# Editing an antibody Fv against a bacterial DUF503 protein

A lone phenylalanine on a loop was the only aromatic residue at the site studied on the target, a bacterial DUF503 domain-containing protein. The rest was largely helical and crowded with arginines and acidic residues.

Target sequence: MVVGIARYELVLHAPQNLKEKRGIVRKILGRCRERFPISAAEVGCHDLWQRASIGVAVVVADEAEADSVFARIEEEIDRIGLAEVCDRETEFVHL

Starting antibody Fv: VH: QVQLVQSGAEVKKPGASVKVSCKGSGYTLTNAYFHWVRQAPGQRLEWIGEIDTDDLVAKYNQKFKGRVTLTVDISASTAYMELSSLRSEDTAVYYCAREAAMRPEEIWGQGTLVTVSS VL: DVVMTQSPLSLPVTPGEPASISCRSSQSPRYKNGRNYVNWYLQKPGQSPQLLIYGTSYRASGVPDRFSGSGSGTDFTLKISRVEAEDVGVYYCMQRRRGSWTFGQGTKVEIK

Predicted structure:
């Protein structure tokens, strides 16, 4: 059993204030939770308009399956078109 | 197991419209994108557009914008492509393809031949 | 607009020998996450396309391990380590970007 963990650094497209930023992040997190069997939350950059840090976790059989889910999540964020993934950090916990 | 079954071949005159259906078997066909792709005789595959089954928003290849409409009837597990103002160069086999959002699963229909001739 | 260019367009092969198909994108994928969303498809005679490789290098379910994909930047390759008679057909590369699909011209693989 593998728990895949990823942290994404996002650059957001043109929010004019923190309220607009939070709306963008909520849409991204909502879409990801709806489509993927993951836990997800905003985990950093809360006070920045143009940046957000989000974390995700998934339970899968092996690392390749976790990475495949992460690749799909990143593509989904790109499809939304409101943010860009500019950095990714991953870790895998084996049990 | 999910399969996509498309409507039968059609013969149309220039200026007409055609509506091709793509029916999935299984439960609800949500959490997916339905793509439409065509292949004229001897030509490459050409992407027409996609529709998101959750928000029902379609995106189109600019070449077809204004002539194509993609829709999904979730309760009937059926995707539709309607192409209007048909021309002879629209003669092709039209495929639907279901792209699952969560997994790298992609299922293609059998294709529908649309022939446009005087 | 992105253009995908395949080489060769025709590839006669002898069963048991390796084969290689190249695909070049006119523009690098603009994903800063380092990923390239390039797929490879086989369309056997009289059939619809079937997915072989996704995400540049991952084999789709049920695809034999003699198929492998690689590439980065603008250059992508499909390799068949040992061609079998059932591998004949037209091979397409495809790049995905924001949902849009762009196919190459196809490479017809046939037995010599």
């Amino acid at each position: 059993m593998v728990v895949g963990i990823a942290r994404y650094e996002l650059v957001l497209h043109a929010p004019q204030n923190l309220k607009e930023k939070r709306g963008i992040v909520r849409k991204i997190l909502g879409r990801c939770r709806e489509r993927f069997p993951i836990s997800a939350a905003e985990v950093g950059c809360h006070d920045l308009w143009q940046r957000a840090s989000i974390g995700v976790a998934v339970v899968v059989a092996d690392e390749a399956e976790a990475d495949s889910v992460f690749a799909r999540i990143e593509e989904e964020i790109d499809r939304i078109g409101l943010a860009e993934v500019c950095d990714r950090e991953t870790e895998f916990v084996h049990l | 197991q999910v399969q996509l079954v498309q409507s039968g071949a059609e013969v149309k005159k220039p200026g007409a419209s055609v509506k091709v259906s793509c029916k999935g078997s299984g439960y609800t066909l949500t959490n997916a994108y339905f793509h439409w792709v065509r292949q004229a005789p001897g030509q490459r595959l050409e992407w027409i557009g996609e529709i998101d089954t959750d928000d029902l928003v379609a995106k189109y290849n600019q070449k077809f914008k204004g002539r194509v409409t993609l829709t999904v009837d979730i309760s009937a597990s059926t995707a539709y492509m309607e192409l209007s103002s048909l021309r002879s160069e629209d003669t092709a086999v039209y495929y639907c393809a279901r792209e699952a959002a969560m997994r790298p699963e992609e299922i293609w229909g059998q294709g529908t031949l649309v022939t446009v001739s005087s | 607009d992105v253009v995908m260019t395949q080489s060769p367009l025709s590839l006669p092969v002898t069963p048991g020998e390796p084969a290689s198909i190249s695909c070049r994108s006119s523009q690098s994928p603009r994903y800063k996450n380092g990923r390239n969303y390039v797929n490879w498809y086989l369309q056997k005679p009289g059939q619809s396309p079937q997915l072989l490789i996704y995400g540049t290098s991952y084999r789709a379910s049920g695809v034999p391990d003699r198929f492998s994909g690689s590439g980065s930047g603008t250059d992508f390759t499909l390799k068949i380590s040992r061609v079998e008679a059932e591998d004949v057909g037209v091979y397409y590369c495809m790049q995905r970007r924001r949902g849009s699909w762009t196919f190459g011209q196809g490479t017809k693989v046939e037995i010599k």

All structures and effects on binding were computed, not measured. Numbering runs sequentially along each chain rather than by an antibody scheme. Binder residues are marked heavy or light; unmarked residues belong to the target.

## Round 1: heavy A101F and heavy R103H

In CDR-H3, heavy A101 rested against R35 and hydrogen-bonded to R72 through its backbone, while heavy R103 only grazed E65 and R72. The edits were predicted to enhance binding, and both were carried forward.

Heavy F101 kept the alanine's contacts, and heavy H103 brushed R72. Fuller cover of R35 or less positive charge near R72 may have helped, but the contacts did not settle the cause.

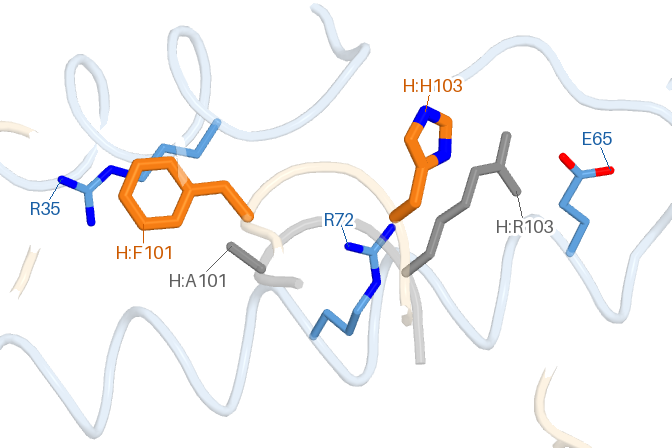
Heavy A101F and heavy R103H with R35, E65 and R72, showing old side chains in gray, new ones in orange and target residues in blue. Here and below, any dashes link polar atoms that lie close in one sampled model; only those that persist from model to model count as bonds in the text.

## Round 2: heavy E99R and light Y37V

Heavy E99 in CDR-H3 formed a salt bridge with R79. Light Y37 in CDR-L1 lay against A71, E74 and E75 and hydrogen-bonded to E74 and R88. Relative to the best design so far, the variant was predicted to bind worse and was dropped.

Heavy R99 paired with E75 but pressed against the like-charged R72, and light V37 made no lasting contact. Either repulsion or the loss of the tyrosine's reach could explain the decline.

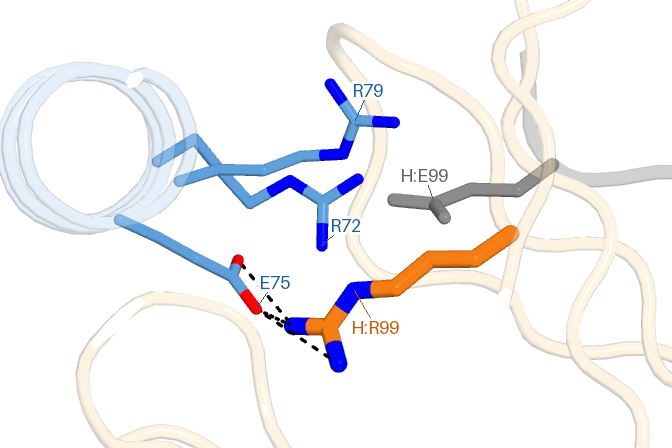
Heavy E99R with R72, E75 and R79.

## Round 3: heavy D54F and light R96D

Heavy D54 in CDR-H2 paired with R35 while sitting near the acidic E34. Light R96 in CDR-L3 paired with E75 while sitting near the basic R79. The computed effect on binding was strongly negative, and neither edit was kept.

The antibody shifted, with heavy F54 against G30 and R31 and light D96 out of steady contact. Losing the salt bridges probably outweighed any relief from like charges.

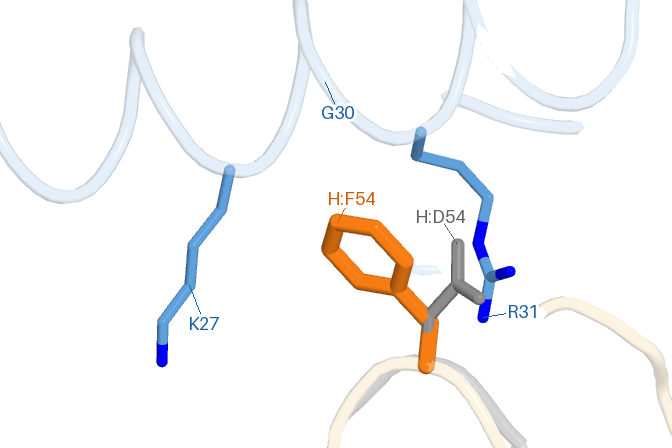
Heavy D54F with K27, G30 and R31, the old binder laid onto the new pose.

## Round 4: heavy Y33D and light Y37K

Heavy Y33 in CDR-H1 hydrogen-bonded to R35 and E76 and leaned on R79, while light Y37 spanned A71, E74, E75 and R88. Introduced into the best design so far, the edits produced a large loss in predicted binding and were discarded.

In a shifted pose, heavy D33 paired with R72, light K37 only grazed D67, and heavy E99 lost R79. Charged side chains apparently could not replace rings that combined packing with hydrogen bonding.

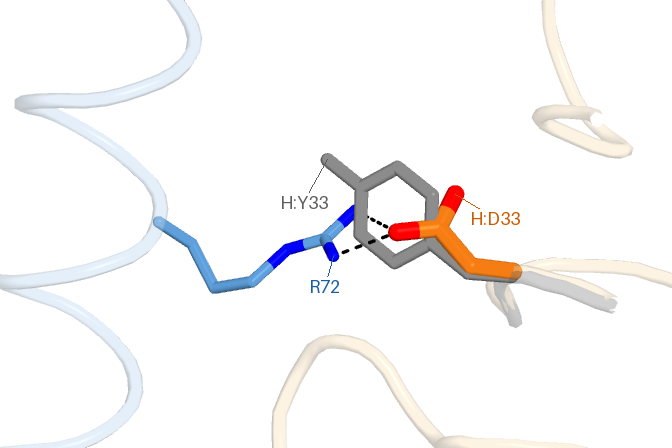
Heavy Y33D with R72, the old binder laid onto the new pose.

## Round 5: light Y31I and light Y37L

In CDR-L1, light Y31 lay along the strand residues V85, C86 and D87, and light Y37 covered the neighboring helix, bonding to E74 and R88. Modelled binding dropped with these edits, so both tyrosines stayed.

Light I31 scarcely reached V85, and light L37 touched only E75. Aliphatic side chains lack a flat face and a hydroxyl, which probably made them a poorer match for this polar surface.

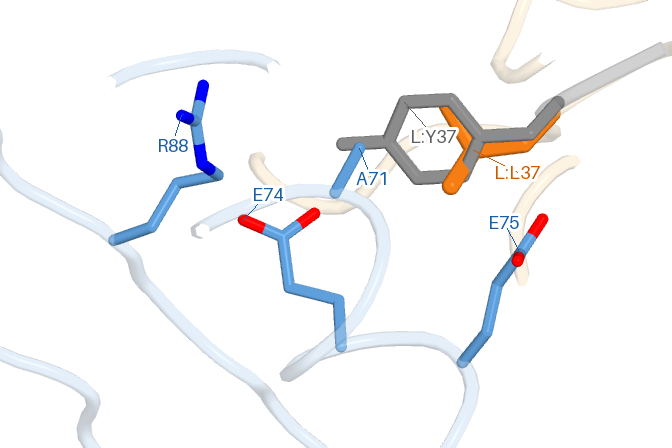
Light Y37L with A71, E74, E75 and R88.

## Round 6: heavy Y33G and heavy D52E

Heavy Y33 linked R35, E76 and R79, and heavy D52 in CDR-H2 formed a salt bridge with R35. With the best design so far as the baseline, the edits sharply lowered predicted affinity and were rejected.

The antibody could not be placed reliably, so new contacts were unknown. Glycine removed the whole ring whereas glutamate preserved the charge, making the tyrosine's loss the likelier cause, though it was not isolated.

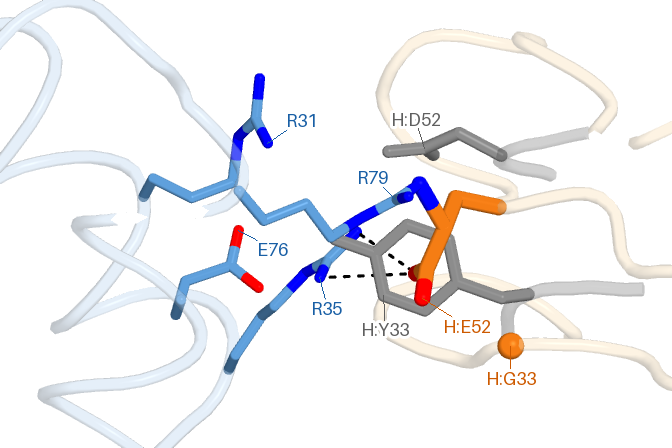
Heavy Y33G and heavy D52E with R31, R35, E76 and R79.

## Round 7: heavy Y33E and light Y58R

Heavy Y33 engaged R35, E76 and R79. Light Y58 in CDR-L2 rested on D67 and S68 and hydrogen-bonded to D67. The prediction was for greatly reduced binding, and the edits were set aside.

No trustworthy pose emerged. Glutamate might attract the arginines, but it would also face E76 and offer no ring, a plausible source of harm. The contribution of light R58 could not be separated.

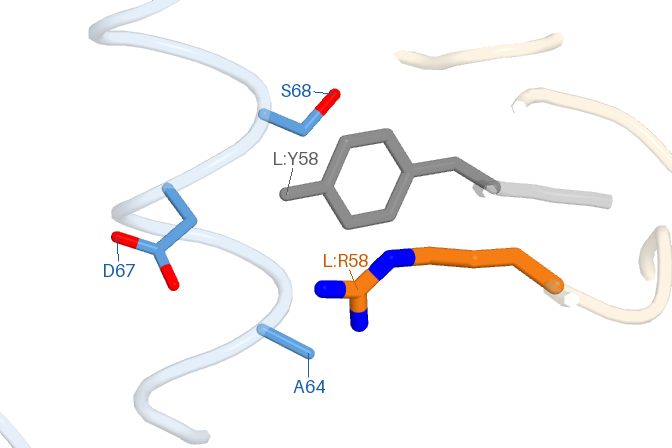
Light Y58R with A64, D67 and S68.

## Round 8: heavy F101V and light Y58H

Heavy F101 lay against R35 with its backbone bonded to R72, and light Y58 contacted D67 and S68. The variant was expected to bind about as well as the best design so far and was not adopted.

Heavy V101 kept those contacts and added F36, while light H58 lost steady contact. Both positions may have been tolerant, or a gain may have offset a loss.

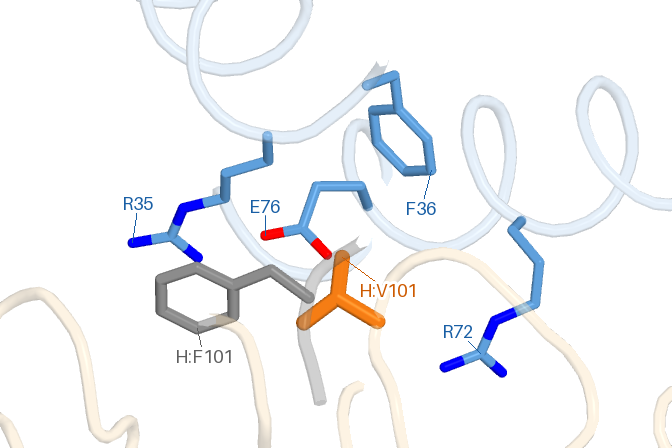
Heavy F101V with R35, F36, R72 and E76.

## Round 9: light Y58F and light R98E

Light Y58 hydrogen-bonded to D67. Light R98 in CDR-L3 formed salt bridges with D78 and E84, and its backbone also bonded to D78. The modelled effect on binding was neutral, and the best design so far stood.

Light F58 lay against D67, S68 and A71 without the hydrogen bond, and light E98 barely reached D78. The lost salt bridges may have been worth little, unless the phenylalanine compensated.

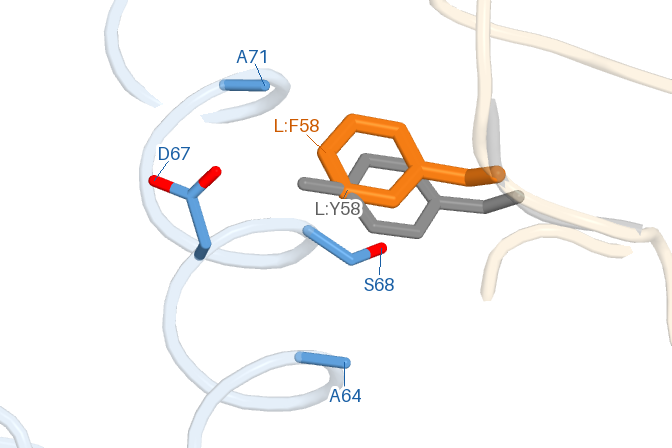
Light Y58F with A64, D67, S68 and A71.

## Round 10: heavy K59H and heavy P104D

Heavy K59 in CDR-H2 hydrogen-bonded to the backbone of R79, and heavy P104 in CDR-H3 sat against R72. Together the edits produced no net change in computed binding and were not retained.

Heavy H59 made no steady contact, while heavy D104 paired with R72 and hydrogen-bonded to S68. These new bonds may only have repaid the lost contacts and the cost of stripping water from a carboxylate.

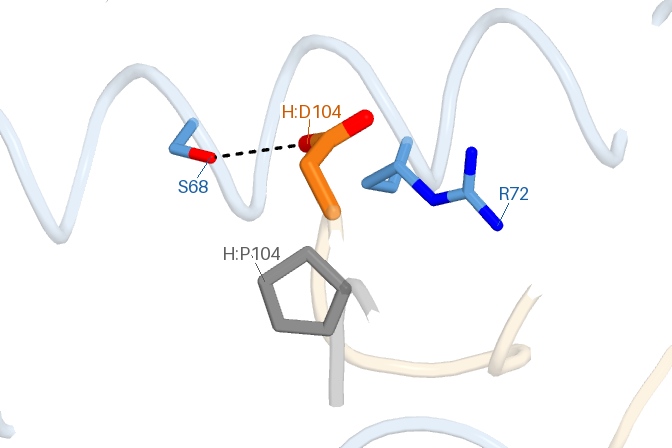
Heavy P104D with S68 and R72.

## Round 11: heavy Y33D and heavy F101V

Both old residues touched R35, with heavy Y33 also reaching E76 and R79 and heavy F101 bonding to R72. Binding fell steeply, according to the model, and the pair was discarded.

The pose was too uncertain to interpret. Because heavy F101V had been tolerated in round 8, the loss pointed to heavy Y33D, in line with the other variants lacking that tyrosine.

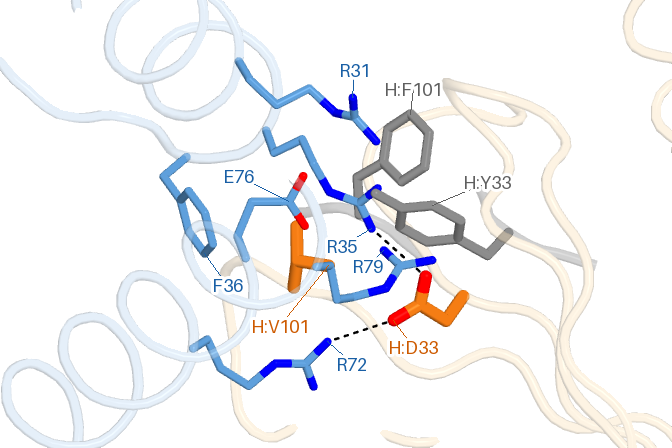
Heavy Y33D and heavy F101V with R31, R35, F36, R72, E76 and R79.

## Round 12: heavy F101Y and light Y58L

Heavy F101 contacted R35 and R72, and light Y58 covered D67 and S68. The edits left predicted affinity near baseline and were not carried forward.

Heavy Y101 kept its contacts and added a hydrogen bond to R35, while light L58 touched only S68. As in round 8, both positions seemed to accept varied uncharged side chains.

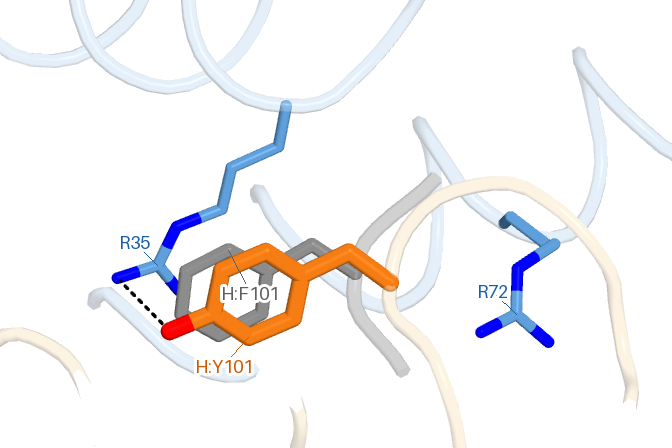
Heavy F101Y with R35 and R72.

## Round 13: heavy D54N and light Y58F

Heavy D54 paired with R35 beside the like-charged E34, and light Y58 rested on D67 and S68, hydrogen-bonding to the former. The edits were predicted to enhance binding, and both entered the best design so far.

Heavy N54 gave up the salt bridge and hydrogen-bonded to E34. Light F58 stayed against D67 and S68, while light R35 lost its pairing with D67. Turning repulsion at E34 into a hydrogen bond was a plausible cause, since light Y58F had appeared in a neutral pair in round 9. Neither edit was tested alone, however.

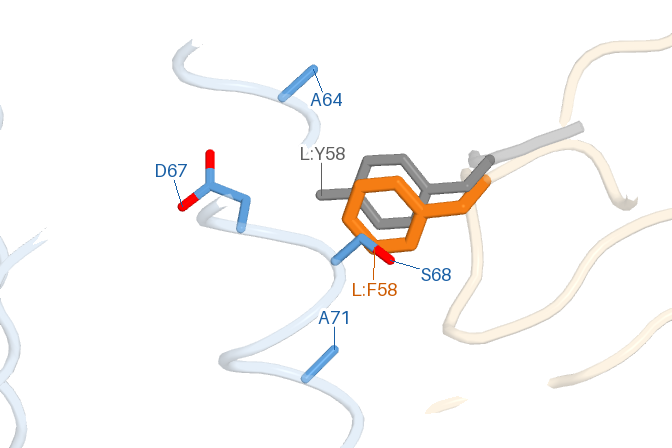
Light Y58F with A64, D67, S68 and A71.

## Round 14: heavy M102R and heavy H103T

In CDR-H3, heavy M102 nestled against R35 and F36 with its backbone bonded to R72, which heavy H103 only brushed. Relative to the best design so far, predicted binding was about the same, and the edits were not kept.

Heavy R102 instead lay on P37 and hydrogen-bonded to the backbone of E34, while heavy T103 remained peripheral. The long arginine apparently traded the methionine's contacts for comparable ones.

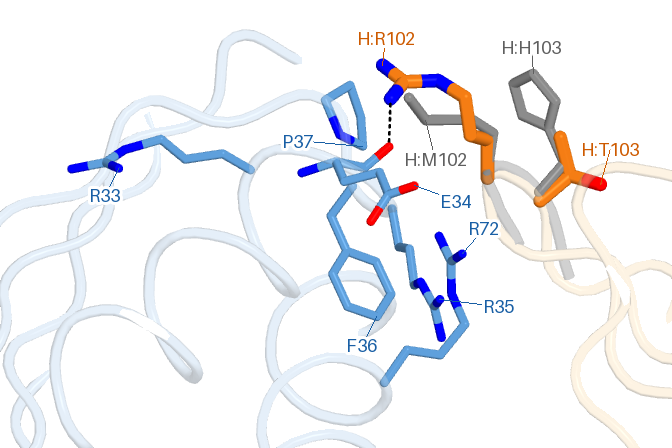
Heavy M102R and heavy H103T with E34, R35, F36, P37 and R72.

## Round 15: heavy M102R and light R96T

Heavy M102 contacted R35, F36 and R72. Light R96 now sat near the like-charged R79 without its earlier salt bridge. The predicted effect on binding was strongly negative, and the edits were rejected.

The pose shifted, leaving heavy R102 skimming E34 and R35 and light T96 without steady contact. Heavy Y33 and heavy D52 exchanged R35 for R31. Since heavy M102R had been tolerated in round 14, light R96T was the likelier cause. The contacts of light R96 did not explain this; it may have supported the surrounding loops.

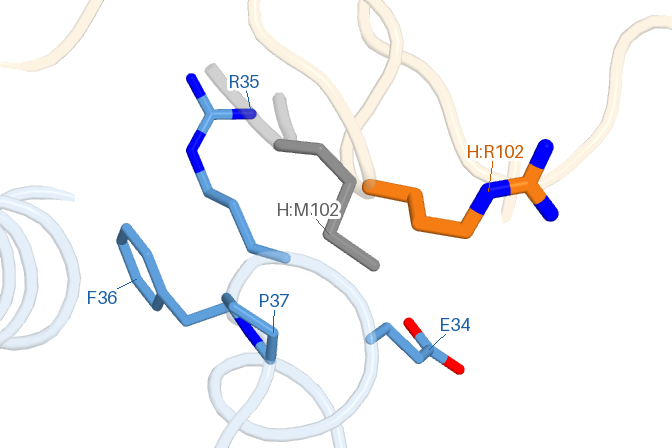
Heavy M102R with E34, R35, F36 and P37, the old binder laid onto the new pose.

## The best design overall

The round 13 design, carrying heavy D54N, heavy A101F, heavy R103H and light Y58F, finished best. It was predicted to bind far better than the start, with a confidently modelled interface.

Final sequence: VH: QVQLVQSGAEVKKPGASVKVSCKGSGYTLTNAYFHWVRQAPGQRLEWIGEIDTNDLVAKYNQKFKGRVTLTVDISASTAYMELSSLRSEDTAVYYCAREAFMHPEEIWGQGTLVTVSS VL: DVVMTQSPLSLPVTPGEPASISCRSSQSPRYKNGRNYVNWYLQKPGQSPQLLIYGTSFRASGVPDRFSGSGSGTDFTLKISRVEAEDVGVYYCMQRRRGSWTFGQGTKVEIK

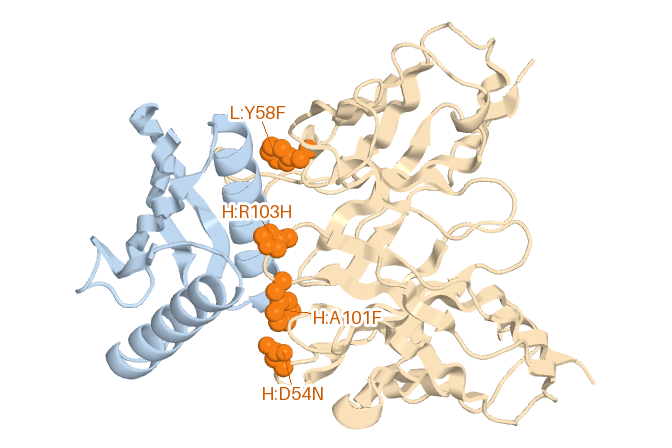
The whole final complex, with the target in pale blue, the binder in pale orange and side chains that differ from the start as orange spheres.

## What the target wants from a binder

The predictions most consistently favored tyrosine at heavy 33, bonding to R35 and E76 while lying against R79. Around it, they retained acids facing the target's arginines: heavy E50 and heavy E99 at R79, heavy D52 at R35, and heavy D55 at R31. Beside E34, they favored a small neutral amide at heavy 54. On the light chain, they favored tyrosines at light 31 and light 37, covering the strand and the acidic helix, and arginine at light 96.

Heavy 101 appeared to suit an uncharged side chain larger than alanine, and light 58 did not seem to need its hydroxyl. Heavy 59, heavy 102 to 104 and light 98 also showed room for change.

Because every edit came paired, these preferences remain inferences. The predictions argued against replacing heavy Y33 with an acid or glycine, giving up the CDR-L1 rings, reversing the charge at heavy 99, or removing light R96 merely because its contacts looked unfavorable.